User: The target is a DinB-like domain-containing protein: MQDIPDLLESLRRSPKILSQFVLSIPEAKLDLRRGEGFWTVAEHYSHLADVQPMLTKRIERFMNEDNPEFVPFIPGEDKAESDTPLRMSIESALELFSCNRASQLQLLESADDIAWKKRATHPEYEEYSLYILTRHVLMHDHWHMYRMEELWLTRNTYLTRLE

The starting minibinder is: MDLRDEFYDIYEEYFGDRDLTEEEFERLFEEMEERFRRYYGFLDEDDDDNSYFLQALRLFALLFLLEVFGLDDYDDDRII

The two are predicted to dock like this:
Amino acid sequence: MQDIPDLLESLRRSPKILSQFVLSIPEAKLDLRRGEGFWTVAEHYSHLADVQPMLTKRIERFMNEDNPEFVPFIPGEDKAESDTPLRMSIESALELFSCNRASQLQLLESADDIAWKKRATHPEYEEYSLYILTRHVLMHDHWHMYRMEELWLTRNTYLTRLE
Amino acid sequence: MDLRDEFYDIYEEYFGDRDLTEEEFERLFEEMEERFRRYYGFLDEDDDDNSYFLQALRLFALLFLLEVFGLDDYDDDRII
């Protein structure tokens, strides 16, 4: 039996986790960059918010198409500009994230067994499904929150070295 | 739920071949726990949502250990 109820509850909790975490960080720290090639805290939460409409559309396509086709989205790949996310205000990012998550959950909660097993065409997965996409959405939430926590709390060489 | 036991389970499942000493494991657990509780400190551990808390803990532990062992250096910003 799949763990879909637990997966959806975890997705429902992400906006609260994101909001409380980001609001705990002093404003002066949001735009600090530890080095070339690293995103700031603000870039991470801006990216989290900015990709949500695309994720909502992918879920909608699973509901409405027989065999949707997806390709990976990679930030900055299609552009000549910087590959860092455009900065959003905290208020705008949190609103965009939470509004889209609510829409995503409405769709996912309405999905029946056929919808959850529906396949999509994907260059990297032979059996890409709504379930795989939904697990990825949860992982993506926490990956960027982990990177923001690392920047704010750890600050330096990130972990105890095992020497 | 015992956070140490959950962290150990993730460590053994994915990185058991790294042969950490007990002292090394304990130092990693203490660091992981401190960061996780700051990250999720508003969550009520006694809530009916223990499965949600467990999922969050397992994800954080996995990401933490990937970074400890230097396996987190490619870009996971992608959307599949």
């Amino acid at each position: 039996m799949q763990d879909i109820p637990d997966l959806l509850e975890s997705l429902r909790r992400s906006p609260k986790i994101l909001s409380q975490f980001v609001l705990s960080i002093p404003e002066a720290k949001l735009d600090l960059r530890r080095g070339e090639g690293f995103w700031t805290v603000a870039e991470h939460y801006s990216h989290l918010a900015d990709v949500q409409p695309m994720l909502t559309k992918r879920i909608e396509r699973f509901m409405n198409e027989d065999n949707p086709e997806f390709v990976p989205f990679i930030p900055g790949e299609d552009k000549a500009e910087s590959d860092t996310p455009l900065r959003m205000s905290i208020e705008s990012a949190l609103e965009l994230f939470s509004c889209n998550r609510a829409s995503q959950l409405q769709l996912l909660e309405s999905a029946d067994d056929i919808a959850w097993k529906k396949r999509a065409t994907h260059p990297e997965y032979e059996e890409y499904s709504l379930y795989i996409l939904t697990r990825h959405v949860l992982m993506h939430d926490h990956w960027h929150m982990y990177r923001m926590e690392e920047l704010w709390l750890t600050r330096n060489t990130y972990l105890t070295r095992l020497e | 739920m015992d956070l140490r036991d959950e962290f150990y389970d993730i460590y053994e499942e994915y990185f058991g071949d790294r042969d950490l000493t007990e002292e090394e494991f304990e130092r990693l657990f203490e660091e992981m726990e401190e960061r996780f509780r700051r990250y999720y400190g508003f969550l009520d551990e006694d809530d009916d949502d223990n499965s949600y808390f467990l999922q969050a803990l397992r994800l954080f532990a996995l990401l933490f250990l990937l970074e400890v062992f230097g396996l987190d250096d490619y870009d996971d910003d992608r959307i599949i």

All structures, and all verdicts on whether a change helps or hurts binding, are computed rather than measured.

Which direction does binding move with the binder changes F to M at position 60 and D to Y at position 77?

Advisor: Downward, in the prediction. Originally, F60 in helix 3 rests against target Y146, and loop residue D77 against target W39, P75 and H144. The new design cannot be placed reliably, so contacts cannot explain the drop.

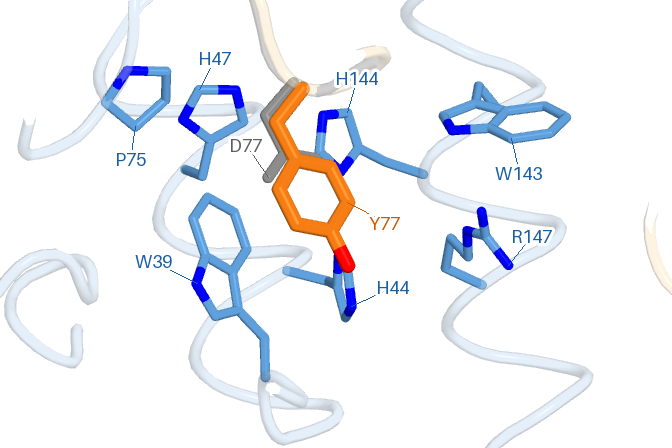
D to Y at position 77, old side chain gray and new orange, with target residues including W39 and H144 in blue. Here and below, any dashes link polar atoms that lie close in one sampled model; the discussion ignores those that don't recur across predictions.

User: Would D to N at position 76 with D to Y at position 77 leave binding unaffected?

Advisor: No, predicted binding rises, making this the baseline. Loop position 76 leaves target W143 and only grazes I74, while the new tyrosine lies against target W39, H44, W143, H144 and R147. A ring plausibly suits this aromatic patch, though neither change is tested alone.

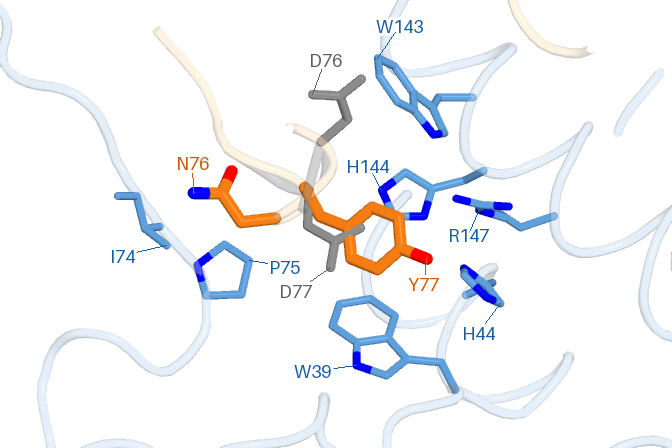
D to N at position 76 and D to Y at position 77, with target W39, I74 and W143.

User: Do E to D at position 31 and I to V at position 79 tighten or loosen the complex?

Advisor: They loosen the modelled complex. In helix 2, the shorter aspartate loses E31's hydrogen bonds to target T160. In the tail, valine keeps isoleucine's contacts with target M54, L55, F73 and H140, so position 31 seems the likelier cause.

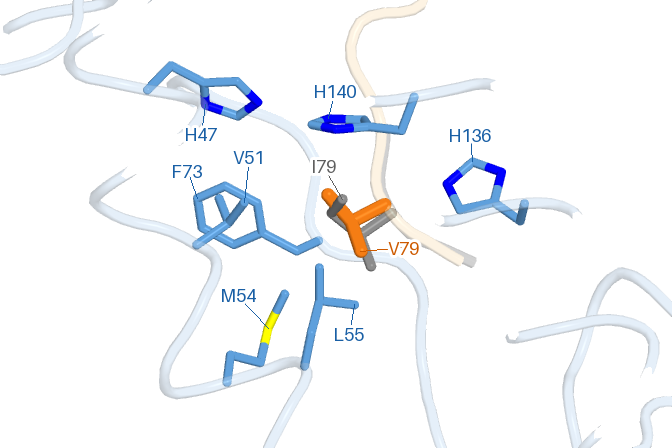
I to V at position 79, with target M54, L55, F73 and H140.

User: Will R to H at position 38 and R to M at position 78 let the binder engage more strongly?

Advisor: Yes, far more strongly by prediction, and this becomes the baseline. In helix 2, H38 still touches target L153 but loses arginine's hydrogen bonds. Tail position 78 trades a salt bridge with target E124 for packing against W39, W143 and H144. Flexible, nonpolar methionine may suit those rings, although the credit cannot be separated.

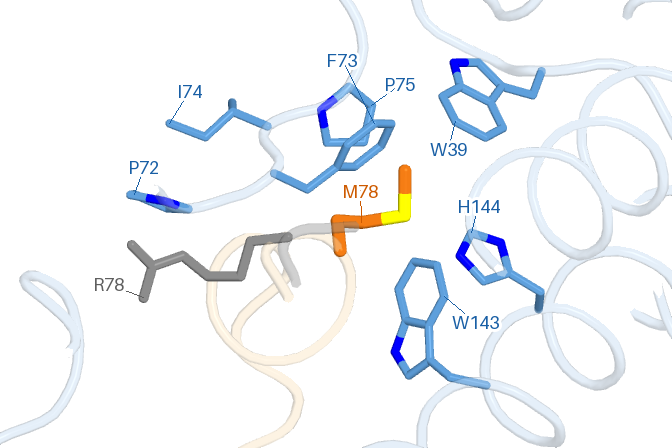
R to M at position 78, with target W39, W143 and H144.

User: Which way does binding go with E to R at position 67?

Advisor: Upward in the model, giving a new baseline. This helix 3 glutamate pairs with target R147 but sits near E150. Arginine reverses that, bridging to E150 while facing R147's like charge. The binder's backbone at D73 and D75 also gains hydrogen bonds to target R147, which may tip the balance.

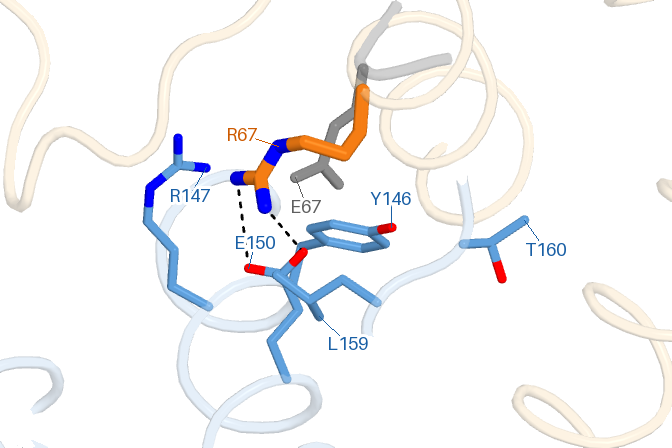
E to R at position 67, with target Y146, R147 and E150.

User: Is binding indifferent to A to I at position 56?

Advisor: No, it is predicted to drop. In helix 3, alanine only brushes target I17 and H142, whereas isoleucine presses on S10 and H142. Binder Y39, F42 and S51 lose contacts, suggesting that the bulk disturbs the fit.

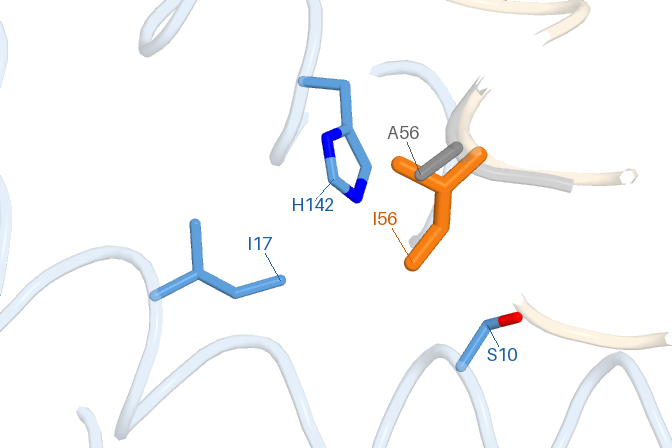
A to I at position 56, overlaid with target S10, I17 and H142.

User: Does A to I at position 56 with F to Y at position 64 tighten or loosen the complex?

Advisor: It loosens the computed complex. Isoleucine again meets target H142. Further along helix 3, F64 lies against target Y146 and T160, but the more polar tyrosine hardly reaches Y146. Isoleucine is unfavorable alone, so tyrosine's share is unclear.

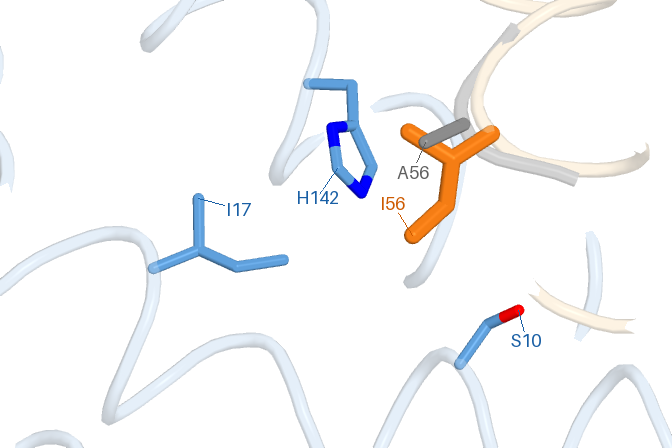
A to I at position 56, overlaid with target S10, I17 and H142.

User: Will A to I at position 56 with I to E at position 79 strengthen engagement?

Advisor: No, predicted engagement weakens. Binder I79 now sits against target E124. Glutamate keeps the backbone hydrogen bond to target Y125 but brings two negative charges together. Repulsion is plausible, though binder I56, against target H142, could account for the loss.

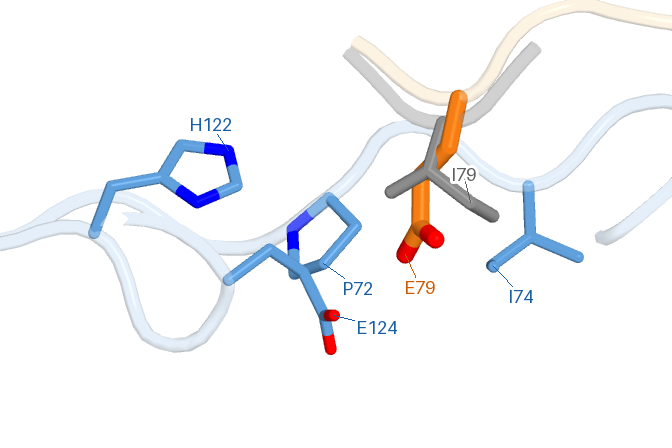
I to E at position 79, with target P72 and E124.

User: Where does binding move with Y to M at position 52 and A to I at position 56?

Advisor: Sharply downward, by prediction. In helix 3, Y52 spans target R13, K16 and I17, while methionine reaches only R13. Binder I56 makes just glancing contact here. Losing the broad ring probably adds to the cost.

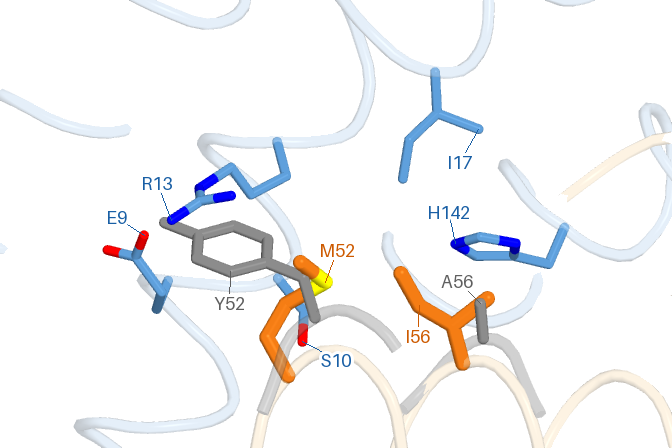
Y to M at position 52 and A to I at position 56, overlaid with target R13, I17 and H142.

User: Would S to V at position 51 and F to L at position 69 leave binding unaffected?

Advisor: No, modelled binding falls. Both sit in helix 3. Lacking a hydroxyl, valine loses serine's hydrogen bond to target R13 and touches D6 instead. The smaller leucine fails to keep phenylalanine's contact with target L162. Either loss could matter.

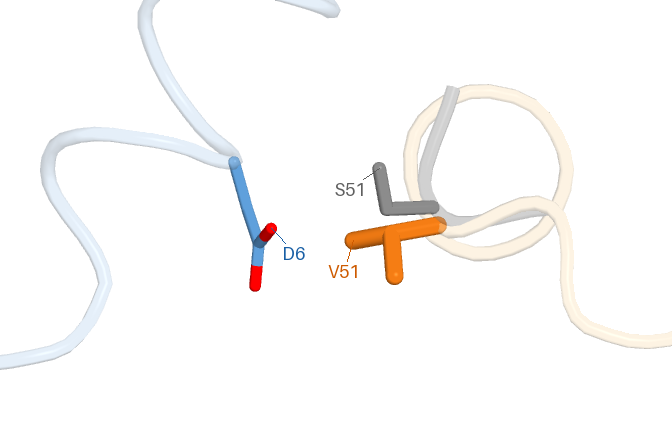
S to V at position 51, overlaid with target D6.

User: Do R to M at position 35 and Y to W at position 52 tighten or loosen the complex?

Advisor: They loosen the modelled complex greatly. In helix 2, R35 forms a salt bridge with target E149 and a hydrogen bond with Y146; neutral methionine merely touches both. Tryptophan keeps target R13 but exchanges K16 and I17 for D6 and E9, and the binder shifts position.

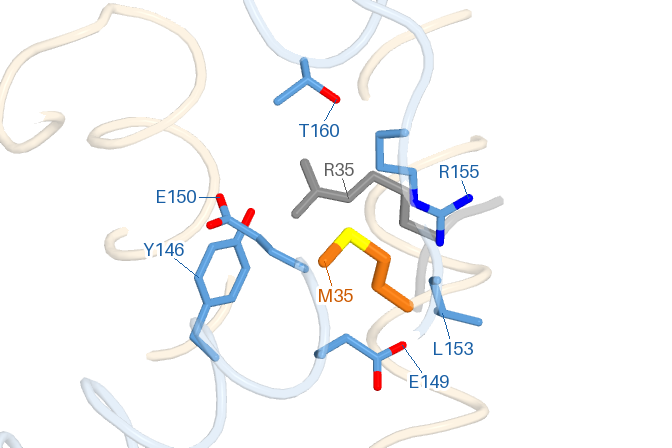
R to M at position 35, with target Y146, E149 and L153.

User: Will S to Y at position 51 and R to H at position 67 give a stronger hold?

Advisor: No, a much weaker one is predicted. Position 51 swaps its hydrogen bond to target R13 for one to D3. Histidine, shorter and mostly neutral, loses the salt bridge to target E150 and rests on L159 and R161. These replacements apparently compensate poorly.

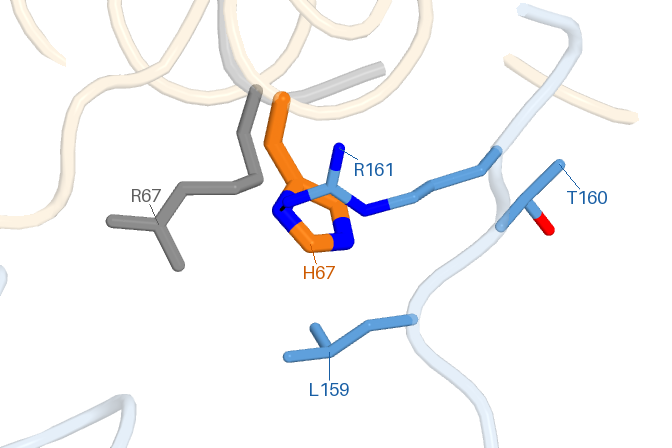
R to H at position 67, overlaid with target L159, T160 and R161.

User: Which direction does binding take with F to I at position 42 and N to M at position 76?

Advisor: Steeply downward in the model. Both are loop positions. Isoleucine keeps phenylalanine's contact with target F21 but loses Q20. In the baseline, N76 hydrogen-bonds to the backbone of target G37 and W39, which methionine's side chain cannot reproduce; it only skims target W143.

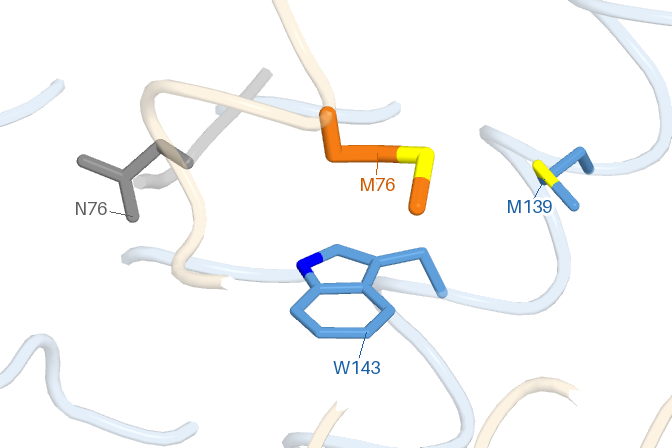
N to M at position 76, overlaid with target M139 and W143.

User: Does binding stay level with R to K at position 35 and Y to V at position 40?

Advisor: No, predicted binding drops a long way. Lysine retains the salt bridge to target E149 but leaves Y146 and L153 for T154. In the loop, the smaller valine loses tyrosine's contact with target F21. Keeping the charge does not appear to be enough for this pair.

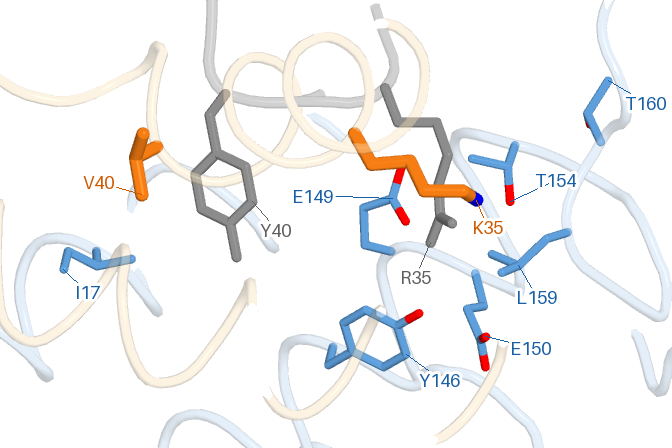
R to K at position 35 and Y to V at position 40, with target Y146, E149 and T154.

User: Does L to I at position 28 tighten or loosen the complex?

Advisor: Neither; predicted binding is about the same, and the baseline stays. Both side chains only graze target L162, so this helix 2 position seems peripheral.

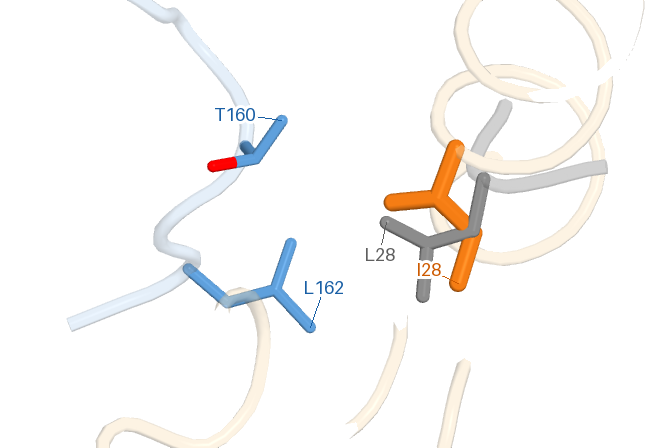
L to I at position 28, with target T160 and L162.

User: Will Y to E at position 52 and A to M at position 56 make the binder engage more strongly?

Advisor: No, far less strongly, by prediction. Glutamate gains a salt bridge to target R13 but gives up tyrosine's contacts with K16 and I17, while methionine pushes against target H142. Lost ring packing and added bulk may both contribute.

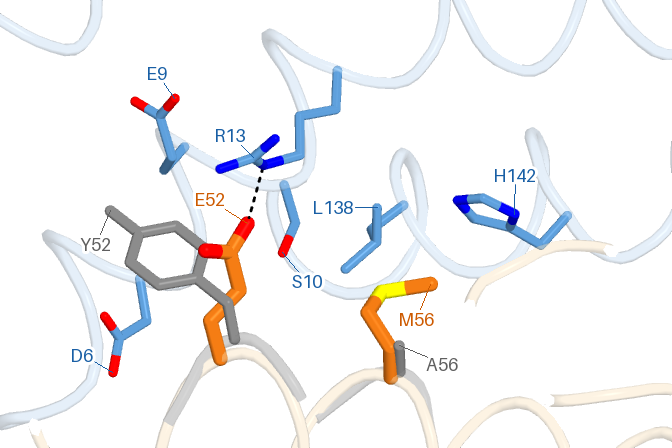
Y to E at position 52 and A to M at position 56, overlaid with target R13 and H142.

User: Which design is best overall, and what does this target want?

Advisor: The best carries H38, R67, N76, Y77 and M78, and is predicted to bind far better than the start: MDLRDEFYDIYEEYFGDRDLTEEEFERLFEEMEERFRHYYGFLDEDDDDNSYFLQALRLFALLFLLRVFGLDDYDNYMII

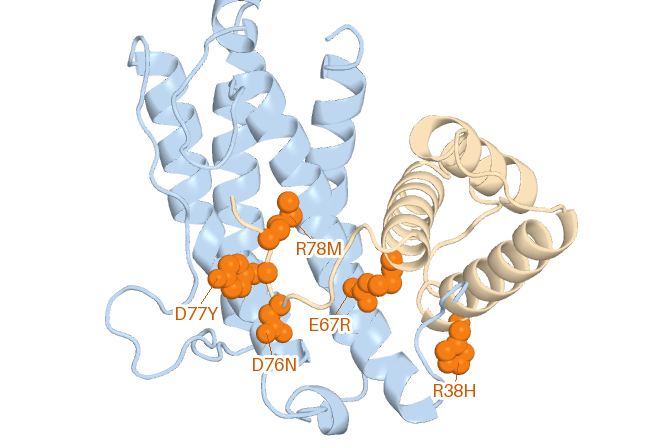
The final complex, with the target pale blue, the binder pale orange and changed side chains as orange spheres.

The predictions favor a less charged binder tail, with a hydrogen-bonding amide at 76, an aromatic ring at 77 beside target W39, and a flexible nonpolar chain at 78 beside target W143. Binder I80 ends up against target M54, L55 and H140.

On the helices, they favor arginines at 35 and 67 facing target E149 and E150, serine at 51 and tyrosine at 52 beside target R13, and a small residue at 56. Binder Q55, L59 and L63 also meet target H142, but are never varied.

They disfavor bulk at 56 and designs that replace the binder's rings at 40, 42, 52, 60, 64 or 69. Most of these preferences come from paired changes, so individual contributions remain inferences.